The target is an antibiotic biosynthesis monooxygenase from Saprospiraceae: MIKRIVLMEMEPGREALFLDIFEGVKNQIRSRAGCIGLELLQSENEGKTILWTISMWQSEADLESYRTSDLFQKTWSAVKPLFSGKARAWTLNPIETLA

The starting design is an 88-residue minibinder: GRAELEARYGTPFRLGKAAVRAYLERGAEAAIAEFEEVDASDDDMDEVVDSMEDYYDQPVSEAARRKAESALRILRELRREYRRRRGR

Backbone model:
């Protein structure tokens, strides 16, 4: 089981369009083989909106399959122009999880 | 153009992967043929490289990053050669 975190600083005024695109694909992403969780989160830094996705996958192979899929590639191509900078991402192995 | 690219490969990323595979299996002429089959524009070729760069910058693993690095070197050279043949 692994966790994938993506950080996306939004160009001001583009947040709603990101949310619309995510609404159109979120169920397809969540239904991918090996996907066991998907969250969209929001924070602010210095007056700019930051959007985060946190997804959970059974394996690295499942995440890799998603990231190389047409679903991911088309979605990313649509949302990338909405960022004010380059997105950041991390793939993490949970070491300890408390209830 | 983009319509033919999407119909045949789905995405610029898949075209890039197909071209790298063709290059490794059959050489530069086979790889260039993948781009010629869809009459890839300069913008299409930039998206092919950009999508692999995005994949390289945010790898799932070090193994994935290493493969992407290799693919990226090949794709940049193929883009240069393809543009040269088109007179650019």
């Amino acid at each position: 089981m692994i966790k994938r975190i993506v950080l996306m600083e939004m160009e001001p005024g583009r947040e709603a369009l990101f949310l619309d695109i995510f609404e159109g694909v979120k169920n397809q992403i969540r239904s991918r083989a090996g996907c066991i969780g998907l969250e969209l989160l929001q924070s602010e830094n210095e007056g700019k909106t930051i959007l985060w996705t946190i997804s959970m996958w059974q394996s690295e192979a499942d995440l890799e399959s998603y990231r190389t899929s047409d679903l991911f590639q088309k979605t990313w191509s649509a949302v990338k122009p909405l960022f004010s900078g380059k997105a950041r991402a991390w793939t993490l192995n949970p070491i300890e999880t408390l209830a | 153009g983009r319509a033919e690219l999407e119909a045949r490969y789905g995405t610029p990323f898949r075209l890039g992967k197909a071209a790298v595979r063709a290059y490794l299996e059959r050489g530069a002429e086979a790889a260039i043929a993948e781009f010629e089959e869809v009459d890839a524009s300069d913008d299409d070729m930039d998206e092919v490289v950009d999508s692999m760069e995005d994949y390289y910058d945010q790898p799932v693993s070090e193994a994935a990053r290493r493969k992407a690095e290799s693919a990226l070197r090949i794709l940049r050279e193929l883009r240069r050669e393809y543009r040269r043949r088109r007179g650019r």

The site combines a helical surface of the target, running from E60 to K80, with strand residues R4, A89 and T91 and loop residues K86 and A87. The binder meets it with two patches: T11, F13 and R14 around the start of helix 2, and D54 through V60, where helix 4 runs into a loop. All structures and effects on binding described here are computed, and none is measured in a laboratory. Each mutant is compared with the parent sequence, meaning the best design up to that point.

A68G is predicted to weaken binding. This binder position lies in helix 5 and has no stable target contact with either residue. Elsewhere, binder Y55 gains a backbone hydrogen bond to target R67, while binder V60 loses touch with target E60. Glycine may loosen the helix, but the contacts offer no direct explanation.

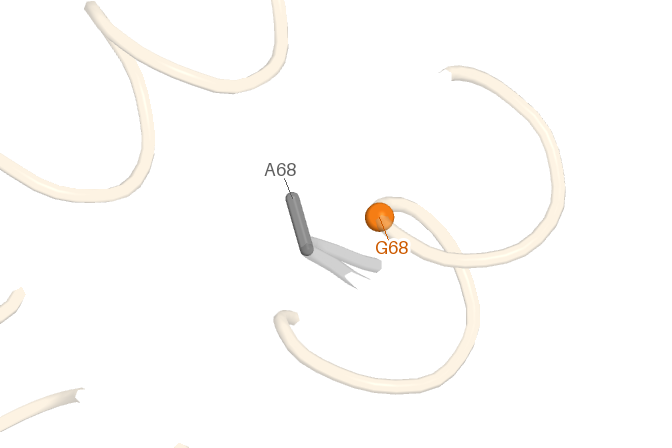
A68G, with no target residue near enough to draw; close-ups show old side chains in gray, new ones in orange and target residues in blue. These views use one predicted model apiece and draw its polar contacts as dashes; the discussion ignores those that don't recur across predictions.

The F13D mutant is expected to bind the target far less avidly than the parent sequence. In helix 2, F13 rests against target T68 and Q73, whereas the mutant cannot be placed reliably on the target. A short, charged aspartate probably cannot replace the broad nonpolar face of the ring.

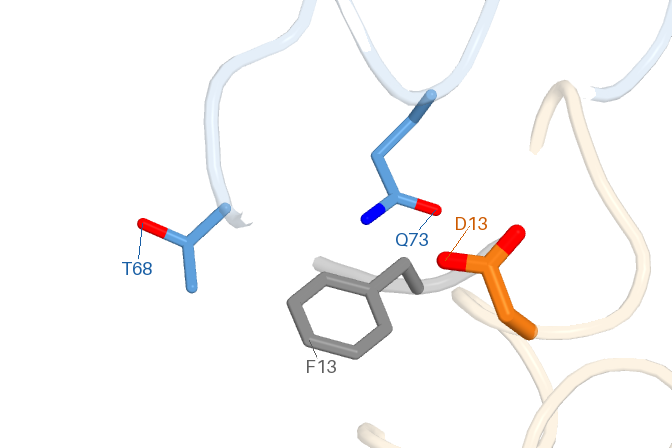
F13D beside target T68 and Q73.

The pair P59A and A68G appears beneficial to predicted binding and is carried forward. Loop residue P59 makes a backbone hydrogen bond to target R4, while A59 only grazes target R4 and R67. Binder D54, however, gains a hydrogen bond to target W76. Since A68G alone is unfavorable, P59A seems to supply the benefit in this background, perhaps by letting the end of helix 4 settle differently.

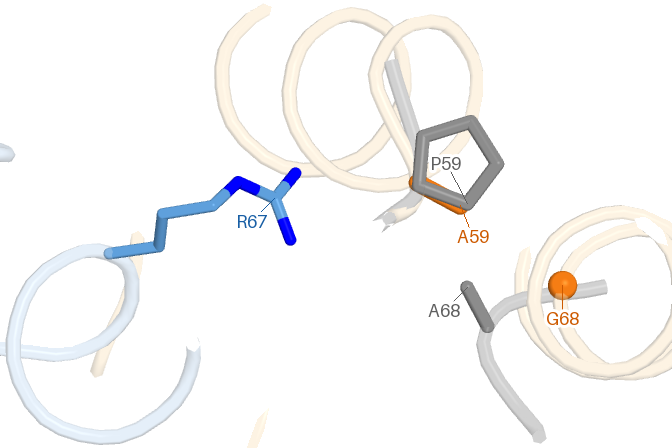
P59A and A68G, shown with target R67.

Owing to V60F, the modelled complex weakens. The binder's loop valine sits against target E60 and L63; phenylalanine keeps both and also reaches target T91. The wider reach brings no benefit, which suggests that a compact side chain fits this spot better.

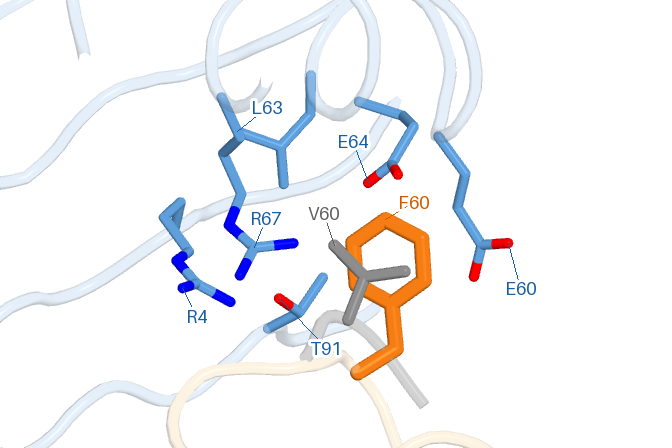
V60F among target R4, E60, L63, E64, R67 and T91.

Together, D57Y and A59E greatly weaken predicted binding. In the parent sequence, D57 of helix 4 forms a salt bridge with target K86, and A59 brushes target R4 and R67. The mutant has no dependable docking arrangement. Tyrosine removes the bridging charge and glutamate may crowd the loop, but their effects cannot be separated.

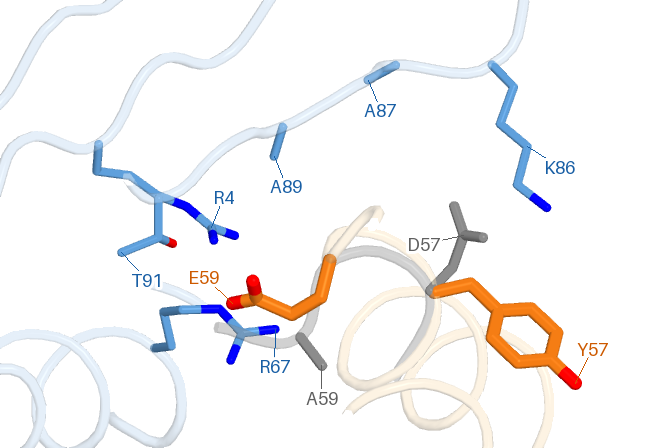
D57Y and A59E laid onto the parent sequence's pose, with target R4, R67, K86, A87, A89 and T91.

The A59V mutant should, by prediction, bind much less avidly than the parent sequence. Alanine makes only glancing contact with target R4 and R67, yet with valine the binder's placement becomes uncertain. A side chain that branches next to the backbone may interfere with the loop shape that alanine allows.

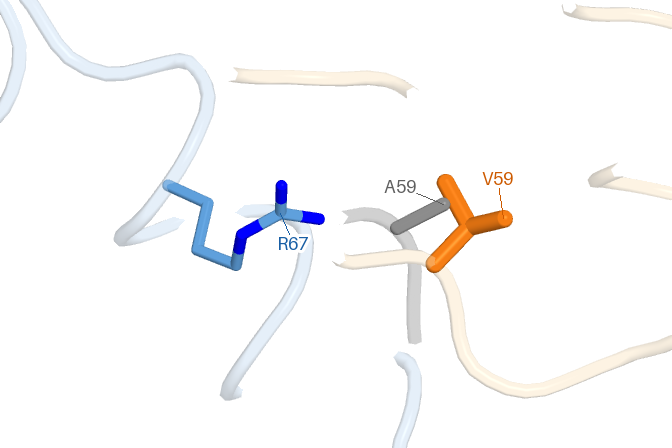
A59V next to target R67.

Combining F13Y with Y55H appears highly detrimental to computed binding. Binder Y13 still lies against target T68 and Q73. In helix 4, H55 retains the hydrogen bonds to target E64 and R67 and the packing against R67, but no longer packs against E64 or T68. Binder V60 also loses target E60. The smaller ring at 55 is a plausible cause, though neither change is tested alone.

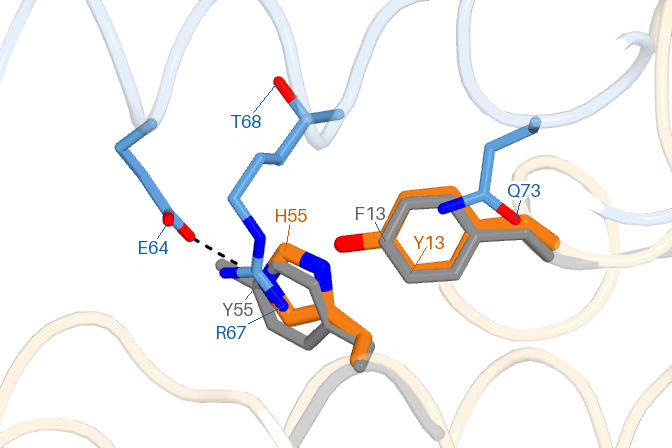
F13Y and Y55H with target E64, R67, T68 and Q73.

Owing to R14A, the complex is predicted to strengthen, and this mutant becomes the parent sequence. R14 in helix 2 leans on target D70 and forms a salt bridge with it, while alanine has no lasting contact. In the other patch, binder V60 picks up target E64. Losing a salt bridge does not explain a gain, although removing the long side chain may let the binder seat better.

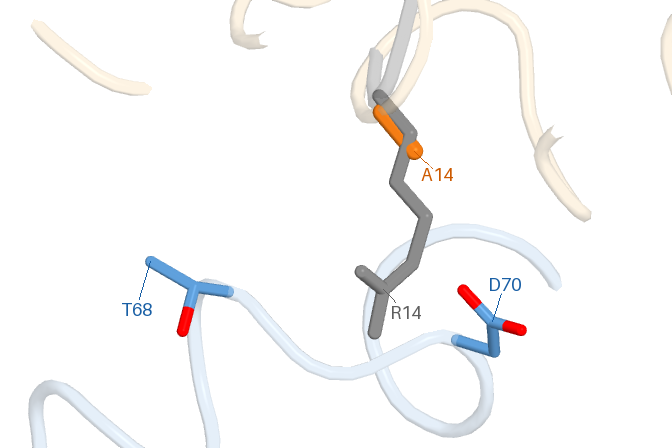
R14A near target T68 and D70.

G10A with F13A sharply weakens modelled binding. Loop residue G10 only skims target D70 and K74, whereas F13 covers target T68 and Q73. With both changed, no convincing complex emerges. Loss of the ring would agree with the F13D result, but replacing a flexible loop glycine could also contribute.

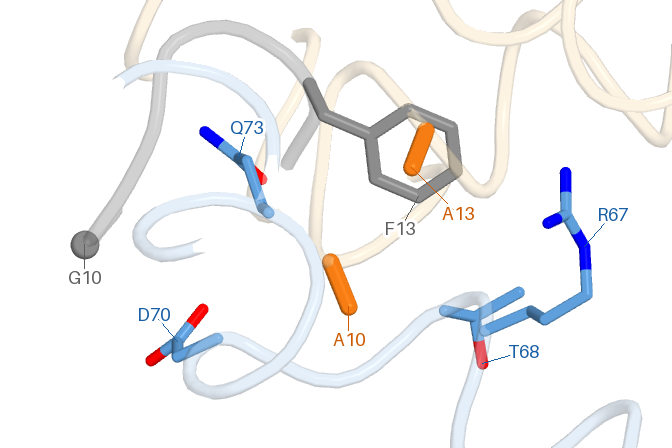
G10A and F13A with target R67, T68, D70 and Q73.

The mutant carrying E6Q and T11S is expected to bind far less avidly than the parent sequence. Position 6, in helix 1, makes no consistent target contact before or after. Loop residue T11 nestles against target D70, Q73 and K74, but serine only just reaches the first two, and binder V60 loses target E60. The missing threonine methyl group is the likelier cause, though it is not isolated.

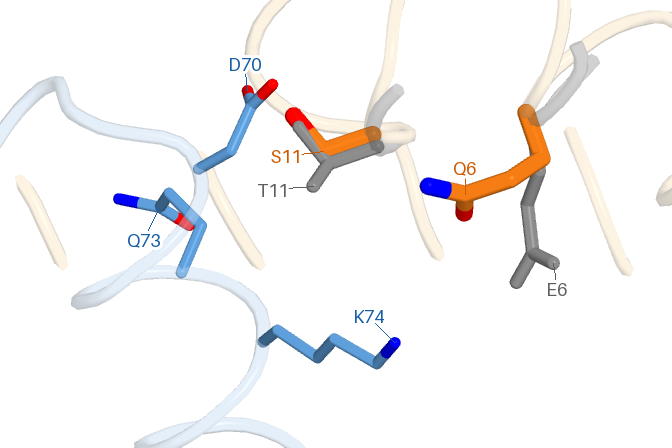
E6Q and T11S, shown with target D70, Q73 and K74.

V60K appears severely detrimental to predicted binding. Valine contacts target E60, L63 and E64, and lysine holds none of them, despite the two acids on offer. The salt bridge from binder D57 to target K86 and the backbone hydrogen bond from binder Q58 to target R67 also disappear. This spot seems to act as a nonpolar surface, formed by the leucine and the carbon stems of the glutamates.

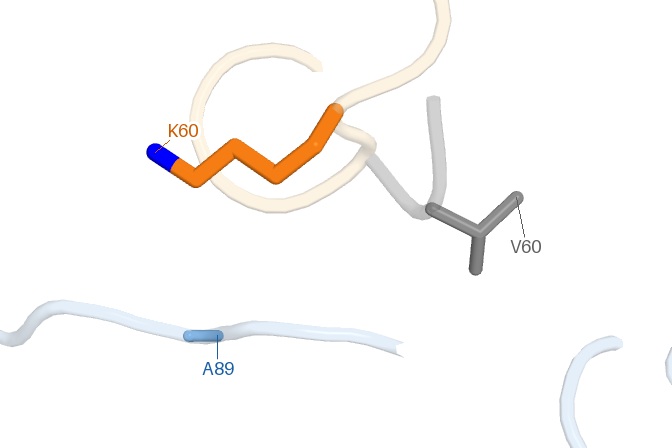
V60K with target A89, the old binder laid onto the new pose.

Owing to D50L and Y55H, the computed complex weakens greatly. In helix 4, D50 has a faint contact with target K80 that leucine lacks. H55 again keeps its hydrogen bonds while giving up packing against target E64 and T68. Binder D54 loses its hydrogen bond to target W76, and binder V60 slips off target E64. Histidine falls under further suspicion, though once more it has a companion change.

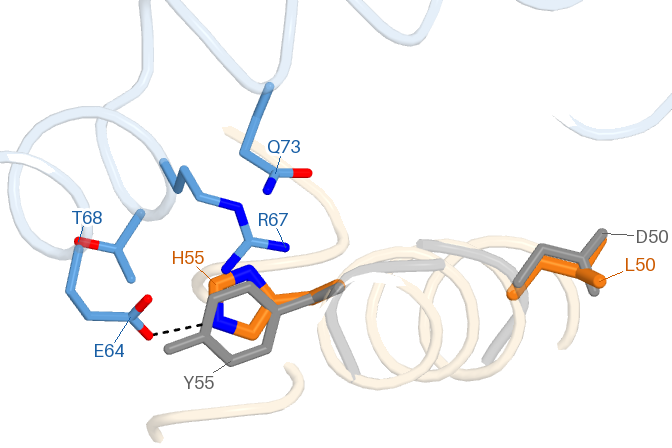
D50L and Y55H with target E64, R67, T68 and Q73.

Q58G is predicted to weaken binding severely. At the end of helix 4, Q58 lies against target W76 and A89, and its backbone hydrogen bonds to target R4 and R67. Glycine retains only the bond to R4. The side chain probably fills useful space, and glycine may also fray the helix end.

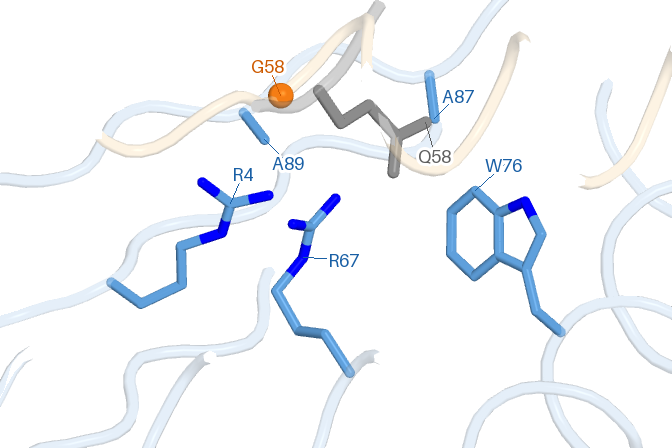
Q58G among target R4, R67, W76, A87 and A89.

The D54Q mutant should bind much less avidly than the parent sequence, according to the prediction. From helix 4, D54 hydrogen bonds to target W76 and meets target K80 through both packing and a salt bridge. Glutamine merely rests against W76. A short carboxylate seems able to serve the indole and the lysine together, as the longer, neutral amide does not.

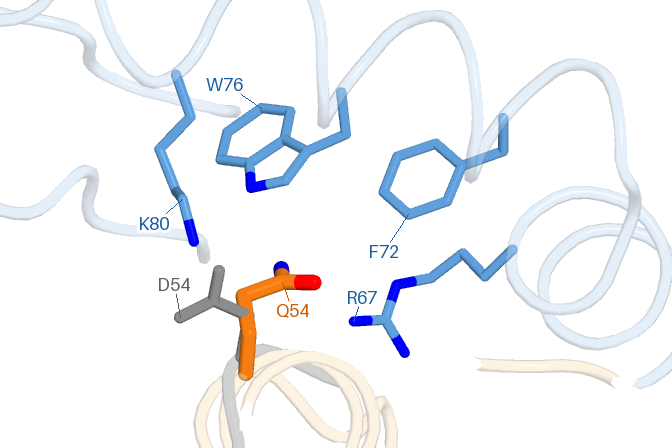
D54Q with target R67, F72, W76 and K80.

Y56R appears beneficial to modelled binding and joins the parent sequence. Neither residue at this helix 4 position holds a contact with the target, and neighboring Y55 loses its packing and backbone hydrogen bond with target R67. The contacts do not account for the gain; an effect within the binder, such as offsetting the many acids in this helix, is possible.

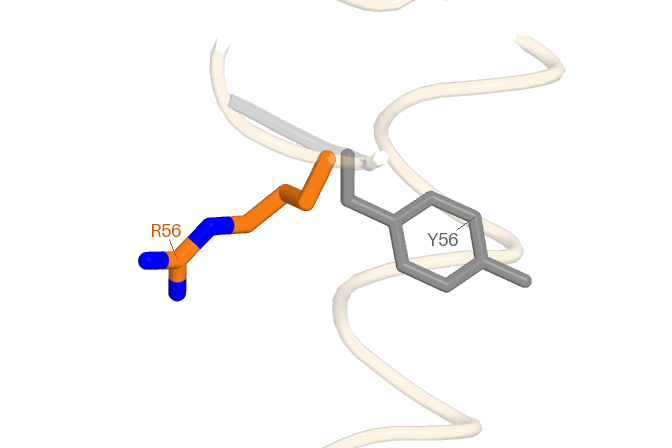
Y56R, with no target residue close enough to be shown.

Owing to D57K, the complex is expected to weaken. The salt bridge from binder D57 to target K86 gives way to two positive charges close together. Lost attraction and added repulsion are the natural reading.

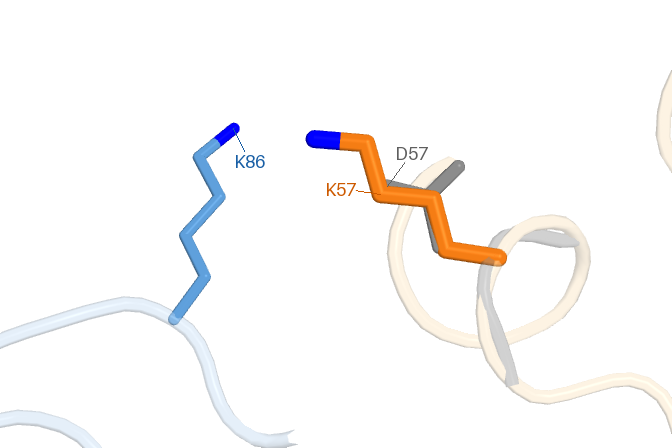
D57K beside target K86.

Y55E greatly weakens computed binding. The binder's tyrosine hydrogen bonds to target E64 and lies against target E64 and T68. Glutamate gains a salt bridge with target R67 but brings its negative charge close to E64. The new bridge apparently cannot pay for that repulsion and the missing ring.

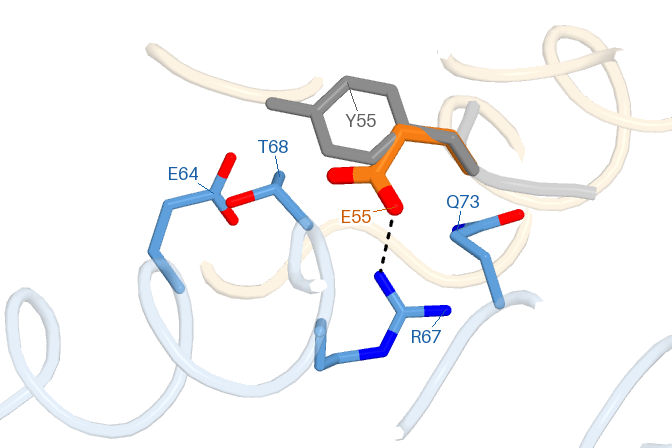
Y55E with target E64, R67, T68 and Q73.

The mutant with Y55D and V60W is predicted to bind far less avidly than the parent sequence. Like glutamate, binder D55 pairs with target R67 while sitting near the like charge of target E64; it also makes a backbone hydrogen bond to R67. Binder W60 keeps target E60 but trades target L63 for T91. Both changes resemble earlier unfavorable ones, so either may contribute.

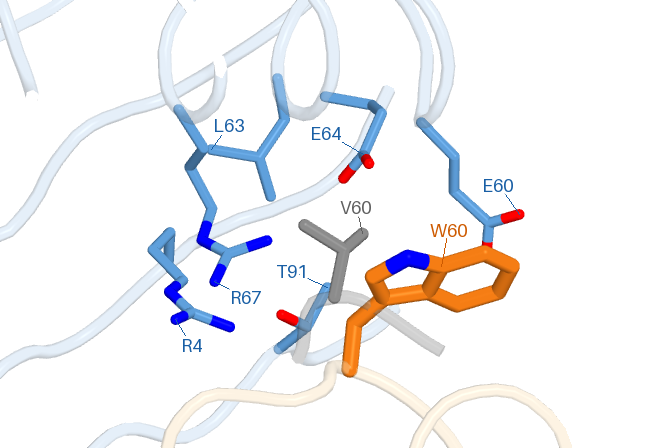
V60W among target R4, E60, L63, E64, R67 and T91.

The best design carries R14A, Y56R, P59A and A68G, has a confidently modelled interface, and is predicted to bind far better than the starting design: GRAELEARYGTPFALGKAAVRAYLERGAEAAIAEFEEVDASDDDMDEVVDSMEDYRDQAVSEAARRKGESALRILRELRREYRRRRGR

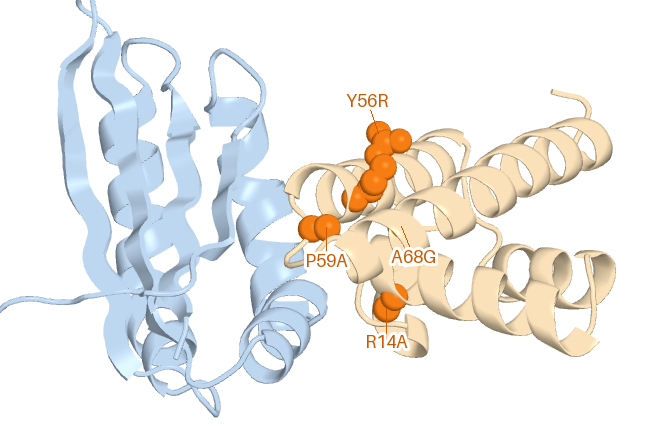
The whole final complex, with the target in pale blue, the binder in pale orange and side chains that differ from the start as orange spheres.

The predictions favor an interface carried by binder T11, F13, D54, Y55, D57, Q58 and V60. In the first patch, they favor an aromatic ring at 13 over target T68 and Q73, and probably threonine at 11 against target D70, Q73 and K74. In helix 4, they favor aspartate at 54 for target W76 and K80, tyrosine at 55 for target E64 and T68, an acid at 57 for target K86, and glutamine at 58, with its side chain on target A89 and its backbone bonded to target R4. The following loop does best with a small alanine at 59 and a compact, nonpolar valine at 60 against target E60 and L63.

The predicted gains come from around these anchors, including alanine at binder position 14 and arginine at 56; glycine at 68 is retained without evidence that it helps by itself. The binder changes to avoid are acids at 13 or 55, loss of the negative charge at 54 or 57, glycine at 58, valine at 59, and a bulky ring or lysine at 60. Histidine at 55 and serine at 11 are also suspect, although both are seen only alongside other changes.